Scientist: The target is a cupin domain-containing protein, with this sequence: MSNTTPISFQELPSRQTVPGMTGRFIHGEQHTLAYWEAEAGTVLPVHQHPHEQMTYVLSGTLEMELNGVKHTLQAHDVVVIPPHTPHGGYAVTACRLIDSFAPVREDYK

The starting design is an 89-residue minibinder: RKGYRYKIKYNSFGGNKYRVVEVVIENVEEEEKKDVIDYIEERLEEYGVEVYLLNYWYDPDDDELVAHFWLEDPDDEEDLIEVLEEVVR

Co-folded model of the target and the binder:
């Protein structure tokens, strides 16, 4: 039976992943959504994963490195990060972000 | 049951070549993945190593657990290797 009751990200437990960055996560059967808060100056080192990711900037200015190419993202910008694509980030300002992942990010459970 | 084995890849990604270490642990059953990761993190903490787990995933085709660790001090890699030796013992 599927659960259709809405959940607020603010009710989910938070997890600090790297200094200055916290995430809250919700998992469906095939996707994970992550809500991130990053302080200005936060670095996420370049890494990769098999999950396809989409990053949506809710607020702030995020510098994102994708396959060695730097992009500046502003509020309401979105990017698709294909599987196994090296990527990292730097919060130029405090940022709020949504990431989607498919398949589910088991490591966030 | 086969024993765990591991390998480490350096220079995984351009601008972070010595700060992010990709660890592959072989012969891991899918249900063991979190326990293995938790053990590694707990032991690194006991060594006083400041490390951040960026991600991990399980590859069922190869029974491999892959993890990326950010080591702020590259000299701490030696302690990471000792923990991995403990995992495979």

How does it sit on the target?

Colleague: All structures and binding outcomes here are computed predictions, not measurements. The binder leans mainly on its third strand, where Tyr52 meets target Val18 and Pro19, Leu54 meets target Pro45 and His47, and Trp57 covers target Gln48, His49 and Pro50. Binder Asn55 hydrogen-bonds to the target's Gln48 backbone, and binder Tyr56's backbone to target Asp107. The binder's Phe13, Val20, His68 and Trp70 add packing.

Scientist: Is binding better after L54V, or not?

Colleague: No, it's predicted to be worse. Valine keeps target His47 but loses Pro45, although binder Trp70 picks up target Val43. The smaller side chain probably fills this spot less well.

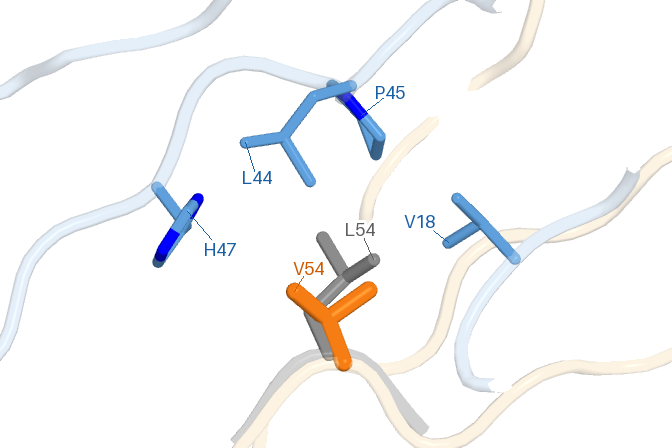
L54V beside target Val18, Leu44, Pro45 and His47, with the old side chain gray, the new one orange and target residues blue. Dashes in these pictures mark polar contacts in a single prediction; some don't hold up in repeat predictions, and the text doesn't count them.

Scientist: What happens to affinity when F13T is introduced?

Colleague: Predicted affinity holds steady. In a binder loop, phenylalanine rests against target Val46, while threonine finds no lasting partner. That contact seems dispensable.

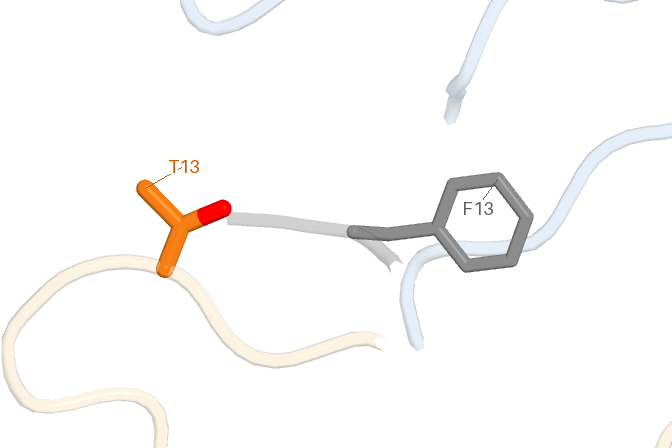
F13T, with the old binder laid onto the new pose.

Scientist: How does the Y52F mutant compare with the running best?

Colleague: It matches it closely in predicted affinity. Both rings lie against target Val18 and Pro19, suggesting the hydroxyl adds little.

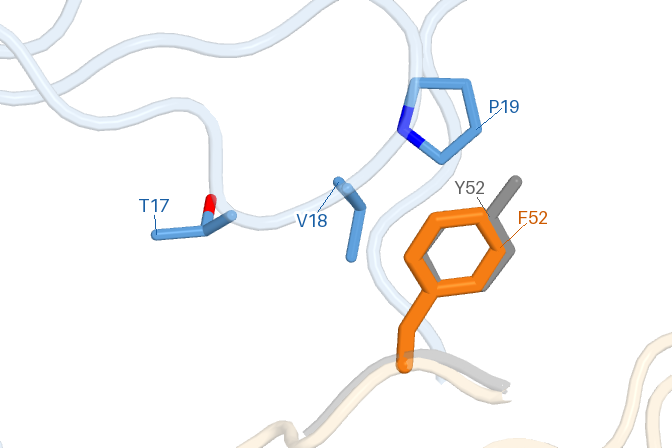
Y52F beside target Thr17, Val18 and Pro19.

Scientist: Is binding better after F13V?

Colleague: Not better; the prediction is about the same. Valine preserves the loop's contact with target Val46, which apparently needs no aromatic ring.

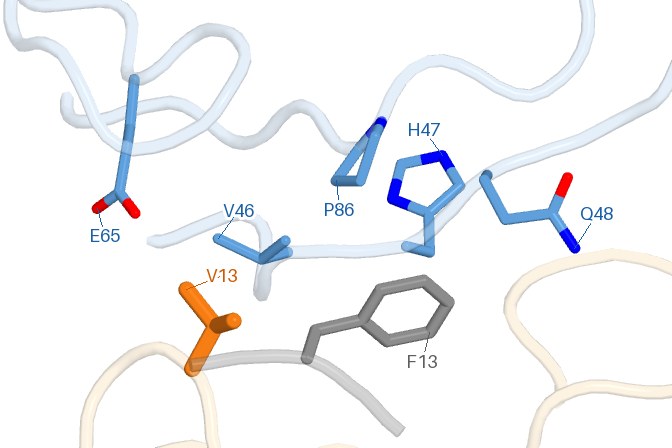
F13V with target Val46, His47, Gln48, Glu65 and Pro86.

Scientist: What does L54I do to affinity?

Colleague: Computed affinity stays level. Isoleucine keeps target His47 and loses Pro45, just as valine does, so that loss alone can't explain valine's result. Retaining leucine's hydrophobic volume may be what matters.

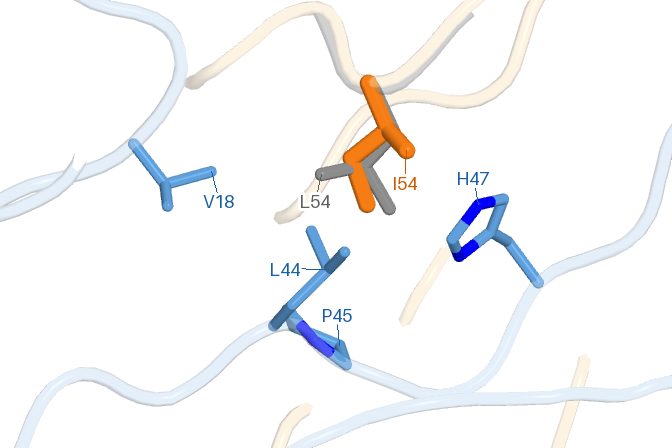
L54I beside target Val18, Leu44, Pro45 and His47.

Scientist: I'd like to know how W57L compares with the running best.

Colleague: It's predicted to fall short. Leucine holds target Pro50 but no longer spans Gln48 and His49. Binder Val20 and Leu54 lose their target contacts too, so the broad tryptophan ring may help seat the whole sheet.

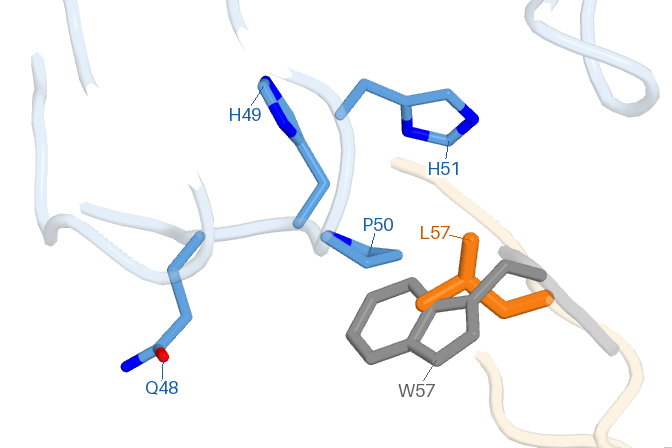
W57L beside target Gln48, His49, Pro50 and His51.

Scientist: Does W57Q improve binding, or not?

Colleague: No, modelled binding is far worse. Glutamine reaches target His49 and Pro50 but loses Gln48, and binder Leu54 leaves target Pro45. New contacts from binder Asn11 and Phe13 don't compensate. A flexible polar chain seems a poor substitute for a large, flat ring.

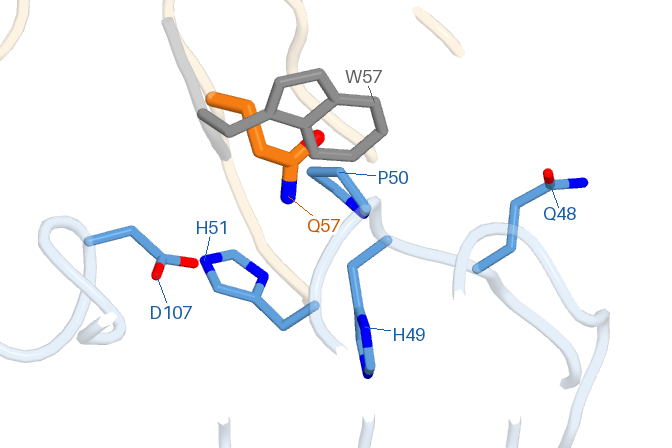
W57Q with target Gln48, His49, Pro50, His51 and Asp107.

Scientist: What happens to affinity with L54F?

Colleague: Predicted affinity rises, and this mutant replaces the start as the running best. Phenylalanine retains target Pro45 and His47 and also reaches Val18. Binder Asn55 gains packing with target His47 and a hydrogen bond to target Arg105, while binder Trp70 gains target Val43. The larger ring plausibly fills this mostly nonpolar patch, fitting the size trend from valine through leucine and isoleucine.

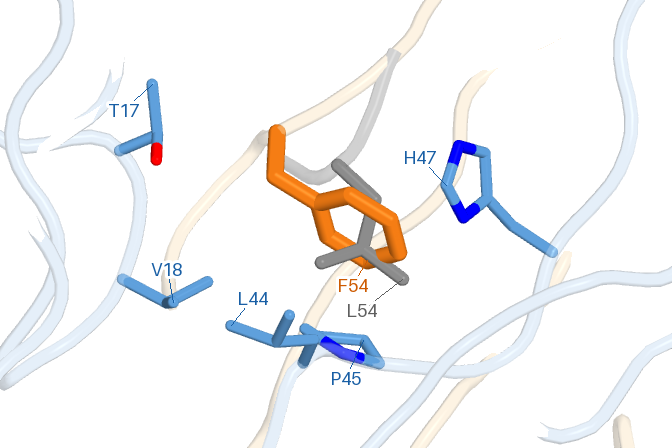
L54F among target Thr17, Val18, Leu44, Pro45 and His47.

Scientist: How does adding N55S compare with that running best?

Colleague: The two are predicted to be close, so asparagine stays. Serine only grazes target His47, Arg105 and Asp107, giving up the hydrogen bonds to target Gln48 and Arg105. Binder Trp57 now bonds to that Gln48 backbone, which may compensate.

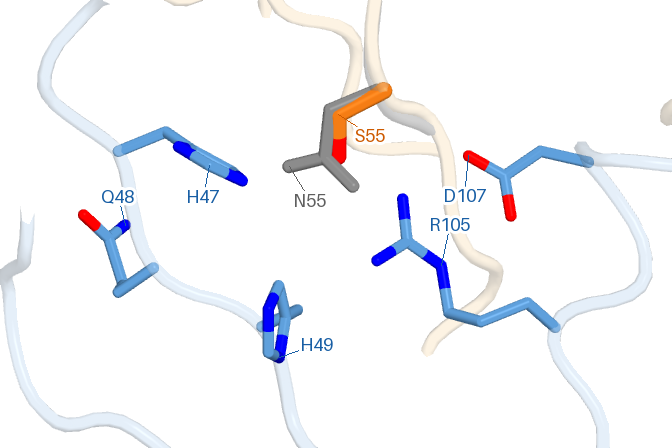
N55S with target His47, Gln48, His49, Arg105 and Asp107.

Scientist: Is binding better after N11V, or not?

Colleague: It's predicted to be much worse. In the running best, Asn11 on the binder's first strand hydrogen-bonds to the backbone of target Val46. Valine merely brushes target Pro45, though binder Phe13 gains target Val43. Losing the polar side chain and that bond is a possible cause.

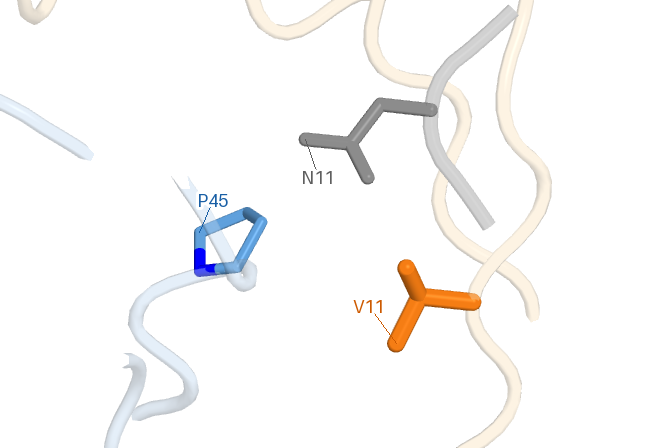
N11V near target Pro45, with the old binder laid onto the new pose.

Scientist: How does affinity respond to E72Y?

Colleague: Computed affinity falls. The binder's loop glutamate rests on target Pro19, whereas tyrosine makes no stable contact. Binder Asn16 and Tyr18 gain contacts, and the hydrogen bond to target Val46 passes from binder Asn11 to Tyr18. That rearrangement appears a poor trade.

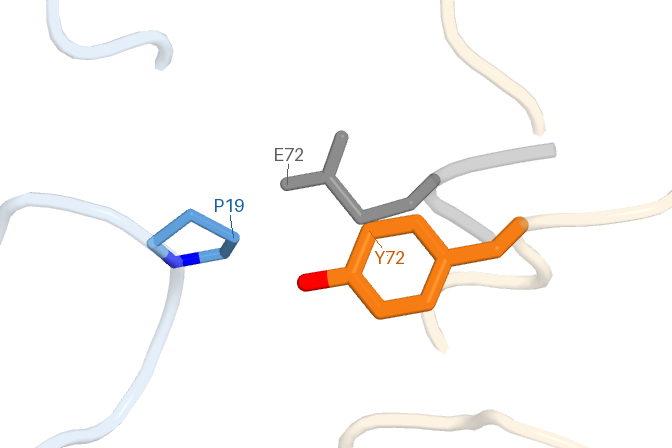
E72Y near target Pro19.

Scientist: Where does the L53R mutant stand against the running best?

Colleague: Far below it in predicted binding. Binder Leu53, on the third strand, has no persistent target contact, and the mutant can't be placed reliably, so contacts offer no explanation. A long, charged side chain might disturb the binder's own packing.

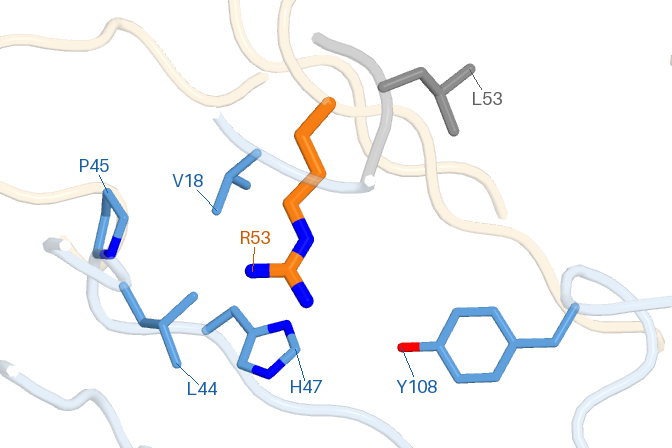
L53R with target Val18, Leu44, Pro45, His47 and Tyr108.

Scientist: Is binding better after L80F?

Colleague: Better, yes, by prediction, and it joins L54F in the running best. Neither side chain at this position in the binder's second helix steadily touches the target. Binder Tyr52 gains target Gln16 and Thr17, while binder Asn11 and Glu72 lose their contacts with target Val46 and Pro19, respectively. The benefit looks indirect, perhaps through repacking behind the sheet.

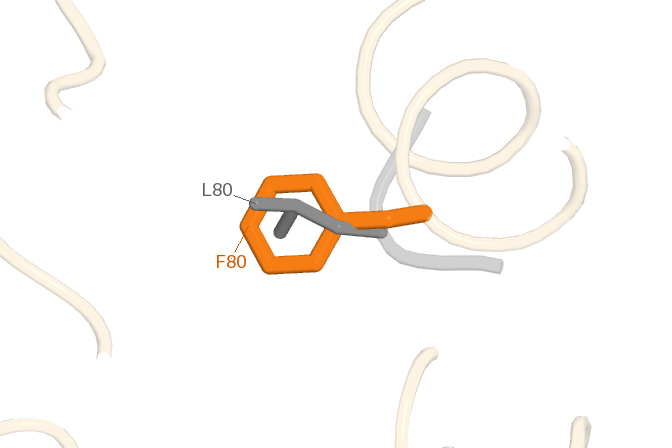
L80F, with no target residue close enough to be drawn.

Scientist: What happens to affinity when H68N is introduced?

Colleague: Predicted affinity drops sharply. The histidine on the binder's fourth strand lies against target His47, and asparagine loses that contact. Binder Asn55 also loses target His47 and its bond to target Arg105, though binder Asn16 gains target Val43. The ring may both pack and steady its neighbour.

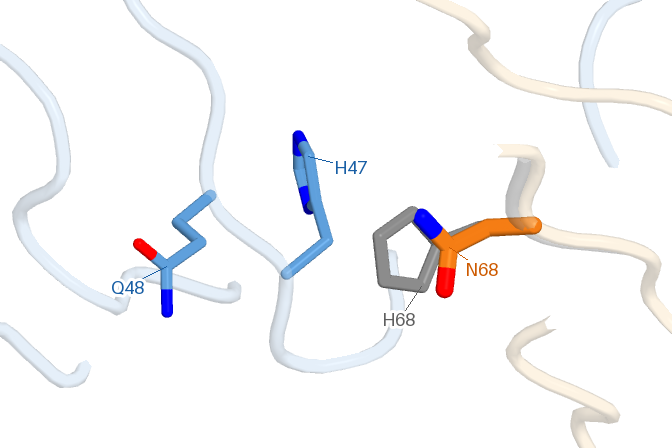
H68N beside target His47 and Gln48.

Scientist: How does Y52W compare with the running best?

Colleague: Its expected affinity is much the same, so tyrosine stays. Either ring covers target Gln16 through Pro19, and the extra bulk brings no new partner. Elsewhere, binder Phe13 trades target Glu63 for Val46.

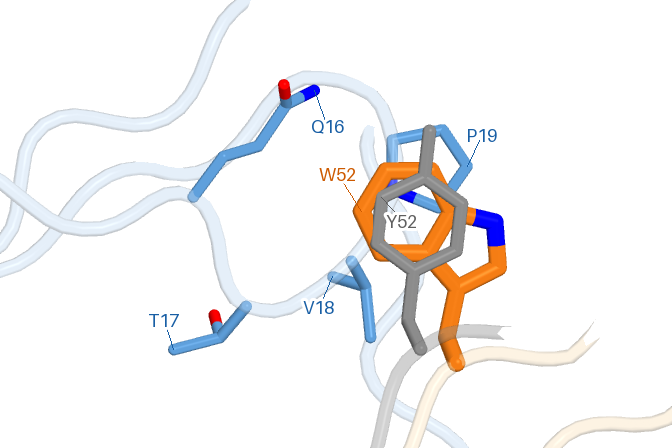
Y52W beside target Gln16, Thr17, Val18 and Pro19.

Scientist: With L80F in place, is binding better after N55S, or not?

Colleague: No, it's predicted to be worse. Asparagine here packs against target His47 and His49 and bonds to target Arg105 and the Gln48 backbone. Serine again makes only glancing contacts, but this time binder Trp57 gains no replacement bond, which may explain why the same mutation now has a cost.

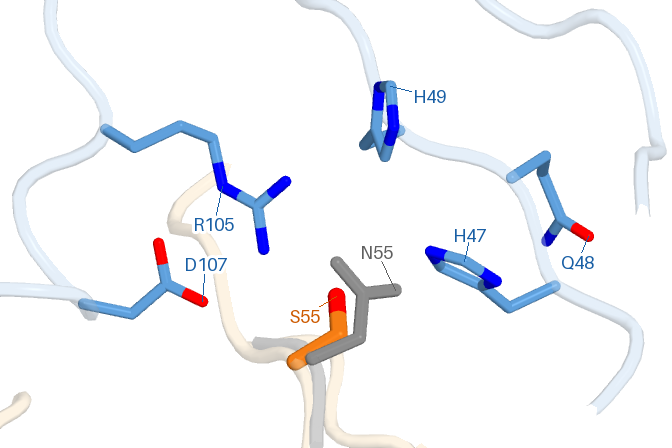
N55S with target His47, Gln48, His49, Arg105 and Asp107.

Scientist: Which design is best overall?

Colleague: The one carrying L54F and L80F, predicted to bind far better than the start, with a confidently modelled interface: RKGYRYKIKYNSFGGNKYRVVEVVIENVEEEEKKDVIDYIEERLEEYGVEVYLFNYWYDPDDDELVAHFWLEDPDDEEDFIEVLEEVVR

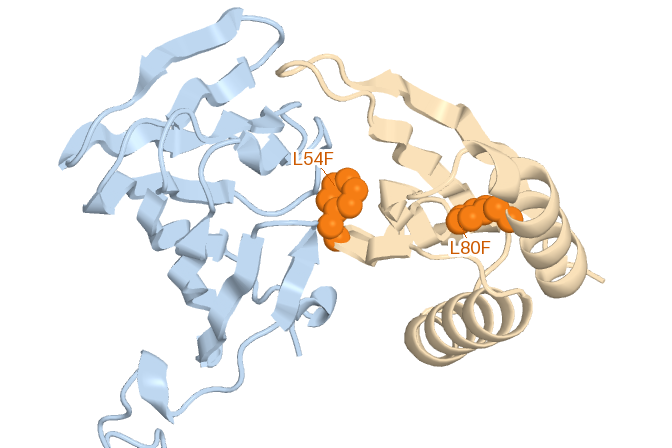
The final complex, with the target pale blue, the binder pale orange, and binder Phe54 and Phe80 side chains as orange spheres.

Scientist: So what does this target want from a binder?

Colleague: The predictions favor a sheet rich in aromatic side chains: binder Phe54 against target Val18, Pro45 and His47, binder Trp57 over target His49 and Pro50, and binder His68 against target His47. At binder position 52, tyrosine, phenylalanine and tryptophan serve similarly beside target Val18 and Pro19. Binder Tyr56 and Trp70 also sit in the interface, but no mutant tests them.

For polar contacts, they favor binder Asn55, reaching target Arg105 and the Gln48 backbone. Away from the interface, they prefer phenylalanine to leucine at binder position 80. Binder position 13 tolerates smaller residues in the starting design, though its broader final contacts are untested.

They argue against shrinking binder positions 54, 57 or 68, or position 55 once Phe80 is present. They also disfavor N11V, L53R and E72Y, even though none of those positions steadily touches the target in the final design.